User: The target is PhiH1 repressor-like protein.

Target sequence: MSTTAARETKMRRDADWMRQPTDDRILEVLREEGNMTPRAVSREGEYPRVDATRDYAGGRLRELCRYGLVERVDRGLYRLTDDGRAYLDEELDASELDPVSTDNS

Starting minibinder: SKREALKEALSIAKDIADGEAVNAIDALLDIAKKYLSNSPEGKKIIKLIKEYKKDTGNYLLEDKIIELLEKLLQ

Computed backbone of the complex, before any changes:
């Protein structure tokens, strides 16, 4: 019987702007369980999903959103984008992403 | 103090962004006007909060406000 859990290995093409394992865990939660708030995804949610405080998870969600791997669908509510799915599926290199500019003029 | 005001403003802005508070925009603006108006960075934050108050569904403005407040606390 194989009981090898699906453990995070470094097979995805992440980037230095990412914070692992937290970012991968957040993206996986969004794929598996649907749209999430920072509270719901964090240690402060009813079920442990990601080992992070709400504040840290919120910051990571905003950064993932700046790079287009997640998107806000309402205040505090995030969902996985097509790019986020492609990253998790090893089809996208996160180091090649550019953040949405907050310096727009 | 100015640093304590920045921490409070950031906490309020994050609570708004996280969906934990919705009627705190005026408090955020008041803190920014009182404590942050003396610099170009603070004036930009005040302008963005005023814009956000008129368009509270604009979470890019939320994100920018938080980002700028975090920079000032570094």
């Amino acid at each position: 019987m194989s009981t090898t859990a699906a453990r995070e290995t470094k097979m995805r093409r992440d980037a230095d702007w990412m914070r692992q394992p937290t970012d991968d865990r957040i993206l996986e939660v969004l794929r598996e369980e649907g749209n999430m708030t920072p509270r719901a995804v964090s240690r402060e949610g009813e079920y442990p999903r990601v080992d992070a405080t709400r504040d840290y998870a919120g910051g990571r969600l905003r950064e993932l959103c700046r790079y287009g791997l997640v998107e806000r669908v309402d205040r505090g509510l995030y969902r996985l984008t097509d790019d986020g799915r492609a990253y998790l599926d090893e089809e996208l290199d996160a180091s090649e992403l550019d953040p949405v500019s907050t310096d727009n003029s | 103090s100015k640093r304590e005001a920045l921490k409070e403003a950031l906490s309020i802005a994050k609570d708004i962004a996280d969906g934990e508070a919705v009627n705190a925009i005026d408090a955020l603006l008041d803190i920014a006007k009182k404590y942050l108006s003396n610099s170009p960075e603070g004036k930009k934050i005040i302008k963005l909060i005023k814009e956000y108050k008129k368009d509270t569904g604009n979470y890019l403005l939320e994100d920018k406000i938080i980002e700028l407040l975090e920079k000032l606390l570094q």

Advisor: Every structure and outcome here is predicted by computation, and none is measured.

User: What does E62R do to the binder?

Advisor: E62R scores far below the start. Binder E62 forms salt bridges with target R72 and R75, so an arginine there probably repels them. The mutant has no reliable docked position.

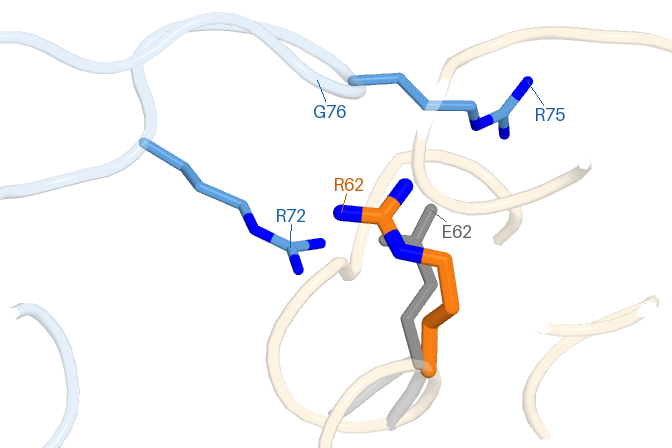
E62R overlaid on the earlier design's pose near target R72 and R75, with the old side chain gray, the new orange and target residues blue. Here and below, any dashes link polar atoms that lie close in one sampled model; the text counts only contacts that most of the models share.

User: And D18E?

Advisor: D18E is predicted to destabilize the complex. Binder D18 rests against target P38 and pairs with target R54 and R62. Glutamate keeps the charge, so its extra length may be the problem, though the mutant's placement is uncertain.

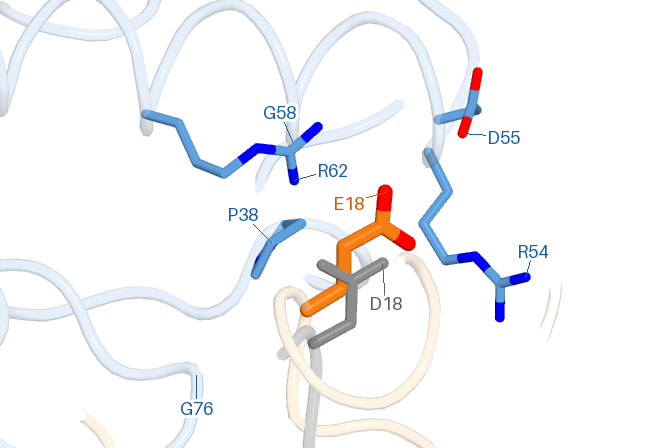
D18E beside target P38, R54 and R62.

User: What about D18I with K64H?

Advisor: The pair scores far below the start. It removes the charges linking binder D18 to target R54 and R62, and binder K64 to target D103. No dependable complex emerges, and neither mutation can be singled out.

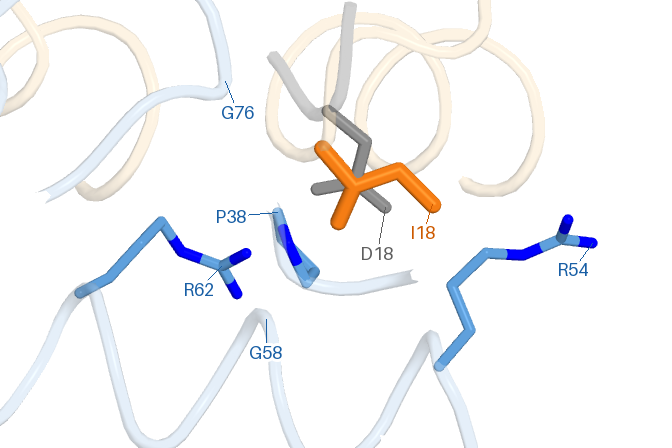
D18I near target P38, R54 and R62.

User: How does G57K fare?

Advisor: G57K is predicted to stabilize the complex greatly, and is carried forward in the running best. The binder's loop glycine only grazes target R75, and the lysine makes no lasting contact with the target, so the contacts don't explain the gain.

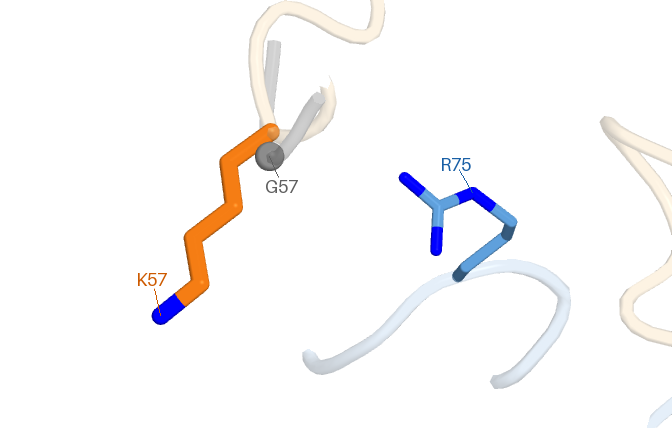
G57K near target R75.

User: What happens with K64D?

Advisor: K64D scores about level with the running best and is not kept. Binder K64 lies against target T102 and pairs with target D103. Aspartate merely brushes T102, and binder E67 loses its hydrogen bond to that residue, suggesting these contacts contribute little here.

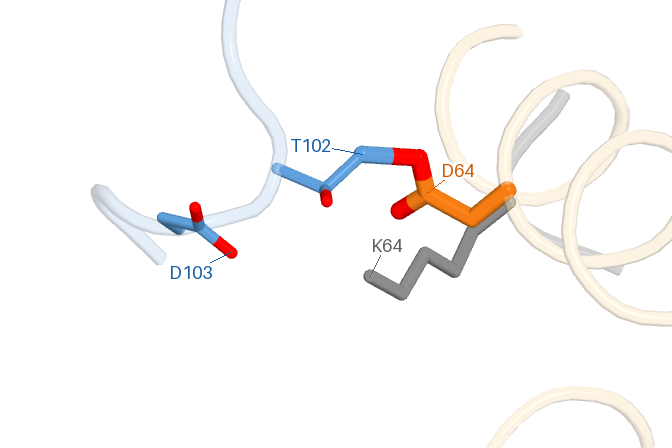
K64D beside target T102 and D103.

User: And D18L?

Advisor: D18L scores far below the running best. Leucine resembles aspartate in shape but cannot replace its salt bridge to target R62, and the binder is no longer reliably placed. Together with D18E, this suggests the site needs both negative charge and a short side chain.

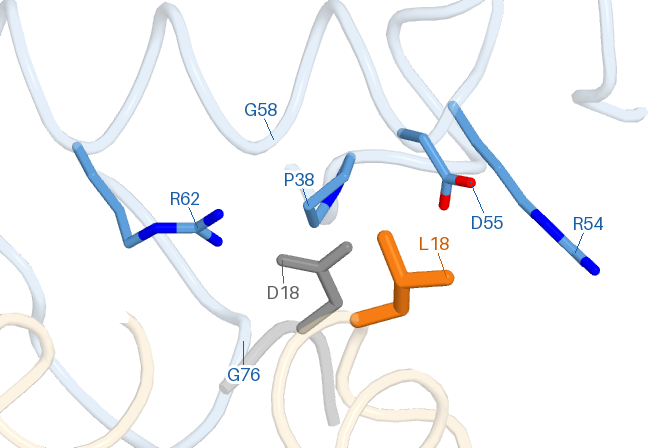
D18L among target P38, R54 and R62.

User: What do G19E and Y59E do together?

Advisor: They are predicted to destabilize the complex greatly, leaving its arrangement uncertain. Binder G19 skims target R75 and G76, where a side chain may not fit. Binder Y59 lies against target R72 and R75 and hydrogen-bonds to the R75 backbone. Either mutation could be responsible.

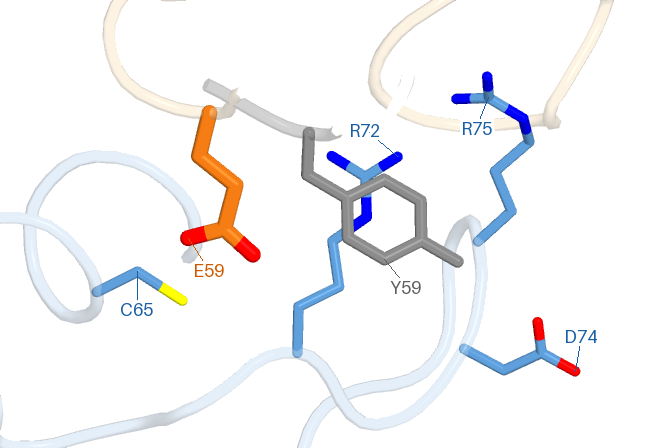
Y59E near target R72, D74 and R75.

User: How about A17L?

Advisor: A17L scores far below the running best. The backbone hydrogen bond to target G76 survives and leucine adds contact with target R62 and R72, but binder E20 loses its salt bridge to target R54. The added bulk may shift the neighboring binder loop.

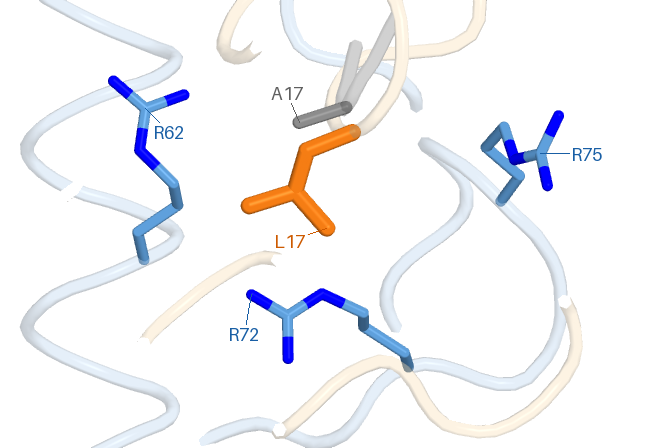
A17L beside target R62, R72 and R75.

User: What does Y59D do?

Advisor: Y59D is predicted to destabilize the complex sharply. Aspartate still touches target R72 and gains a salt bridge to it, but gives up tyrosine's packing and hydrogen bond with target R75. A complementary charge apparently cannot substitute for the ring's reach and surface.

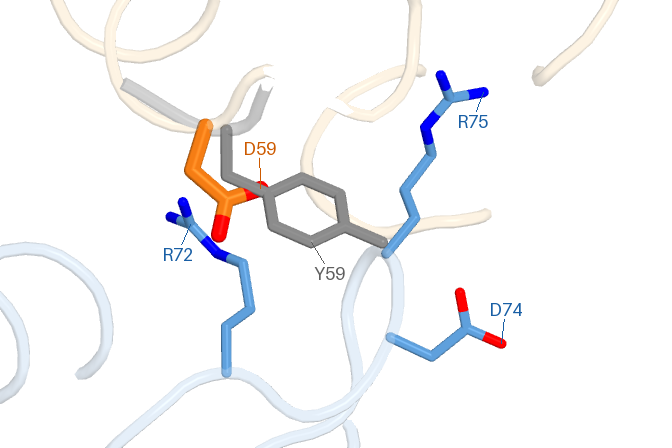
Y59D beside target R72, D74 and R75.

User: And K14G with L60Y?

Advisor: This mutant scores far below the running best. Glycine drops binder K14's salt bridge to target D55 and may loosen the first helix. Binder position 60 trades packing against target V100 for a hydrogen bond to the target T102 backbone. Elsewhere, binder K44 pairs with target D103, while binder D15 nears the like-charged target D55. The two mutations' effects cannot be separated.

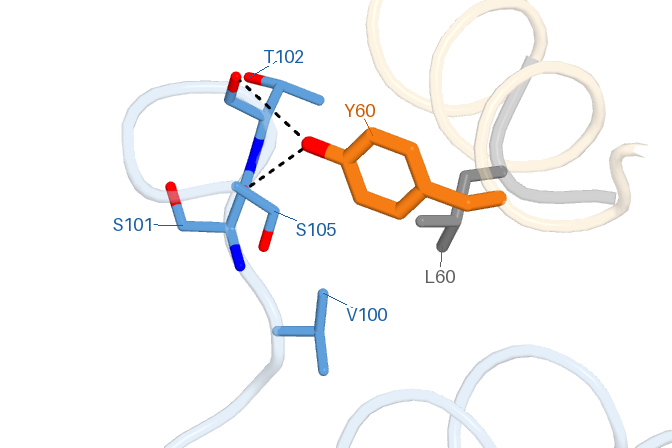
L60Y near target V100, S101 and T102.

User: What about K14R with Y59F?

Advisor: Together they score below the running best. Binder position 14 loses its salt bridge to target D55 and stays near the positive target R62. Phenylalanine lies against target R72, D74 and R75, but lacks the hydroxyl that bonds to the R75 backbone. Either loss could matter, despite a new salt bridge from binder K57 to target D74.

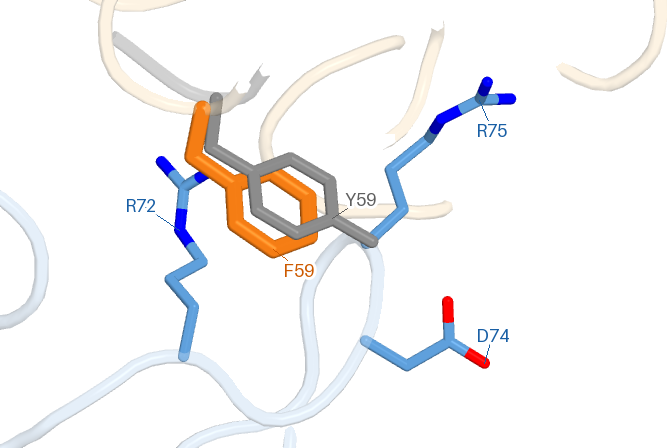
Y59F beside target R72, D74 and R75.

User: How does E20P with Y59D fare?

Advisor: The combination is predicted to destabilize the complex greatly, and no clear binding mode emerges. Proline removes binder E20's salt bridge to target R54. Y59D is already very costly alone, so proline's share is unknown.

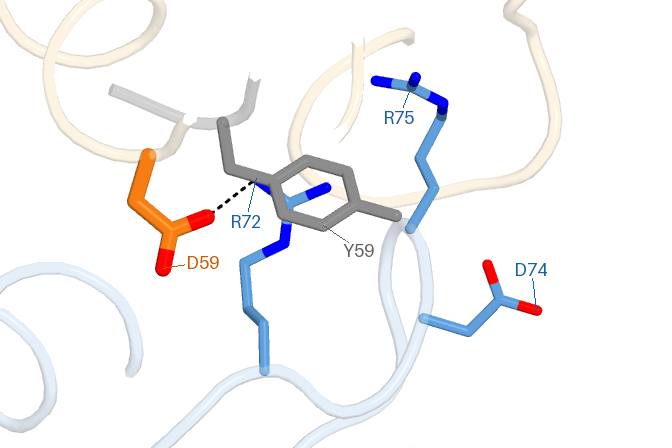
Y59D, from the double mutant, near target R72, D74 and R75.

User: And E62A?

Advisor: E62A scores below the running best. Alanine holds no consistent contact in place of the salt bridge to target R75, and binder Y52 also loses its hydrogen bond to R75. The glutamate may position that arginine for other partners.

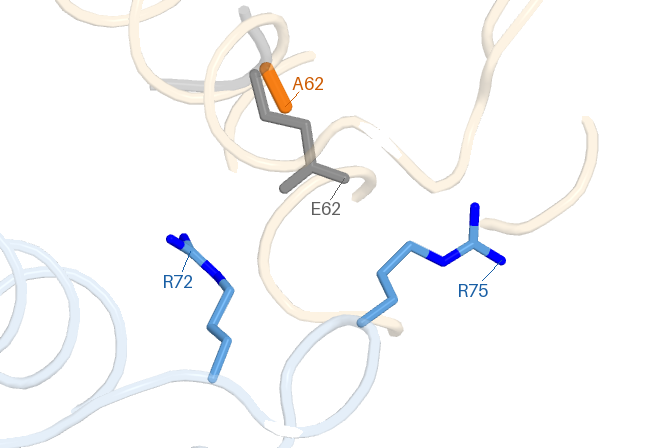
E62A near target R72 and R75.

User: What about K14R with K64Q?

Advisor: This mutant scores far above the running best and replaces it, so both mutations join G57K. Binder R14 keeps the salt bridge to target D55 and now packs against it too, though target R62 remains close. Binder Q64 gives up the salt bridge to target D103, but hydrogen-bonds to the target T102 backbone and, through its own backbone, to target N104. These contacts may outweigh new like-charge approaches, binder D18 to target D55 and binder E67 to target E63. Neither mutation earns the credit alone.

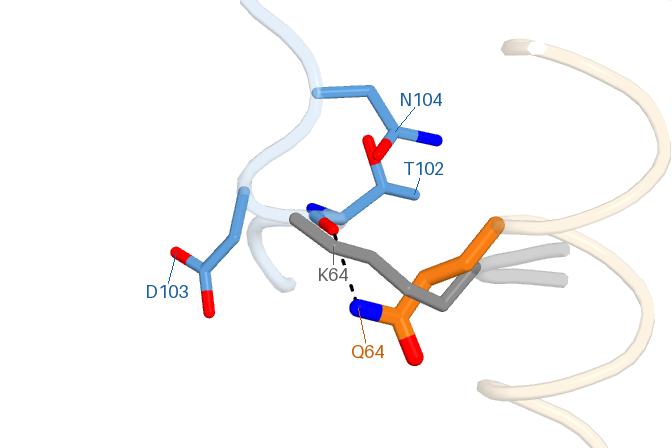
K64Q beside target T102, D103 and N104.

User: What do T56K and E62D do?

Advisor: They are predicted to destabilize the complex greatly. Lysine loses binder T56's hydrogen bonding to target R75, while the shorter acid at binder position 62 switches from target R75 to R72. Binder D18 also loses its salt bridge to target R54. Releasing R75 is a plausible cause, which new salt bridges elsewhere fail to offset.

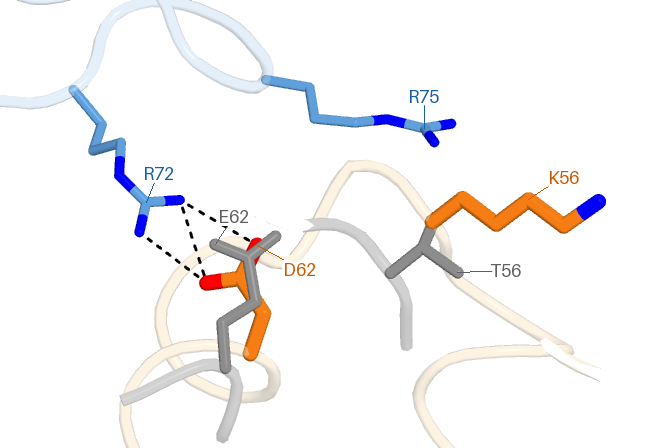
E62D and T56K near target R72 and R75.

User: How about Y59N?

Advisor: Y59N scores far below the running best. Asparagine still touches target R72 but loses the packing and hydrogen bond with target R75, and binder E20, L60 and D63 lose packing contacts too. As with aspartate, a small polar side chain seems unable to span both arginines.

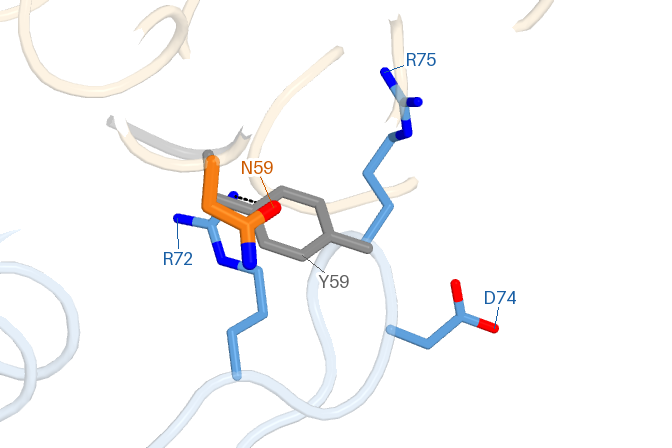
Y59N beside target R72, D74 and R75.

User: And A17T with E20Q?

Advisor: The pair scores far below the running best, with no trustworthy placement. Threonine adds a branched side chain where the binder's backbone bonds to target G76, and glutamine neutralizes the charge that pairs binder E20 with target R39 and R54. Crowding, lost attraction or both could be responsible.

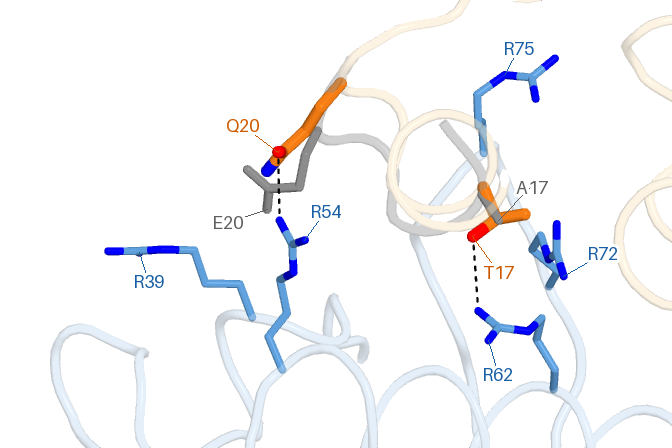
A17T and E20Q among target R39, R54, R62, R72 and R75.

User: What happens with Q64H and I66E?

Advisor: They are predicted to destabilize the complex severely. Histidine replaces the binder glutamine that meets target T102 and N104, and glutamate replaces the isoleucine lying against target R62. The mutant's docking is too uncertain for contacts to explain the drop.

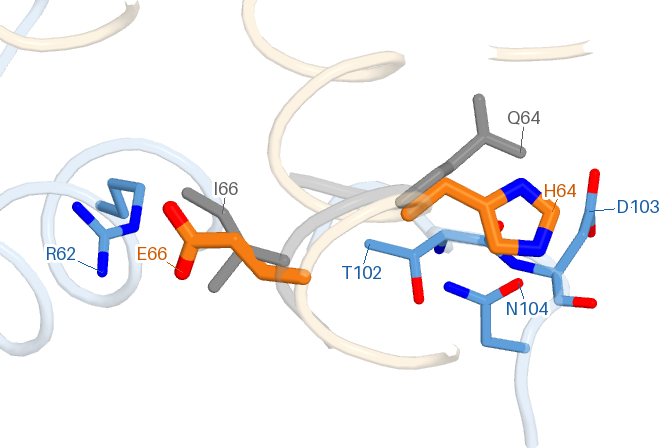
Q64H and I66E overlaid on the earlier design's pose near target R62, T102, D103 and N104.

User: Which design is best overall?

Advisor: The one carrying K14R, G57K and K64Q. It scores far above the start, and its interface is confidently predicted.

Its sequence: SKREALKEALSIARDIADGEAVNAIDALLDIAKKYLSNSPEGKKIIKLIKEYKKDTKNYLLEDQIIELLEKLLQ

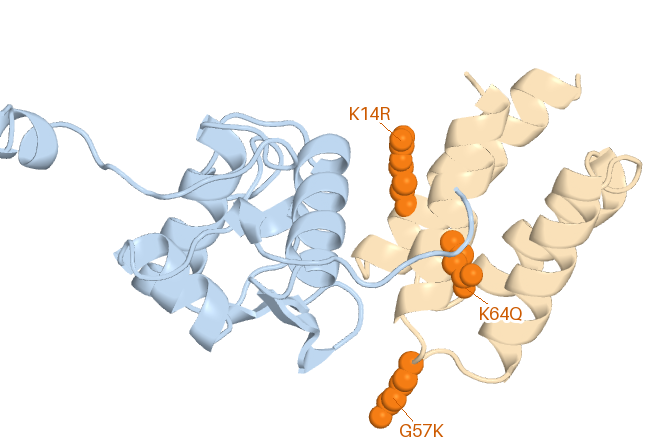
The whole final complex, with the target pale blue, the binder pale orange and side chains that differ from the start as orange spheres.

User: What does this target want from a binder?

Advisor: The predictions favor precisely placed acids facing its arginines: a short binder D18 for target R54 and R62, binder E62 for target R75 and, less certainly, binder E20 for target R39 and R54. They also favor surrounding target R75 with binder Y59's ring and hydrogen bonds from binder Y52, T56 and Y59.

On the binder, they prefer a small alanine at 17, lysine over glycine at 57, and arginine at 14 combined with glutamine at 64, which face target D55 and the target's T102 loop respectively. They argue against lengthening binder residue 18 or making it hydrophobic, adding bulk at 17, removing or reversing the charge at 62, and trading the tyrosine at 59 for a small polar residue, even one that gains a salt bridge.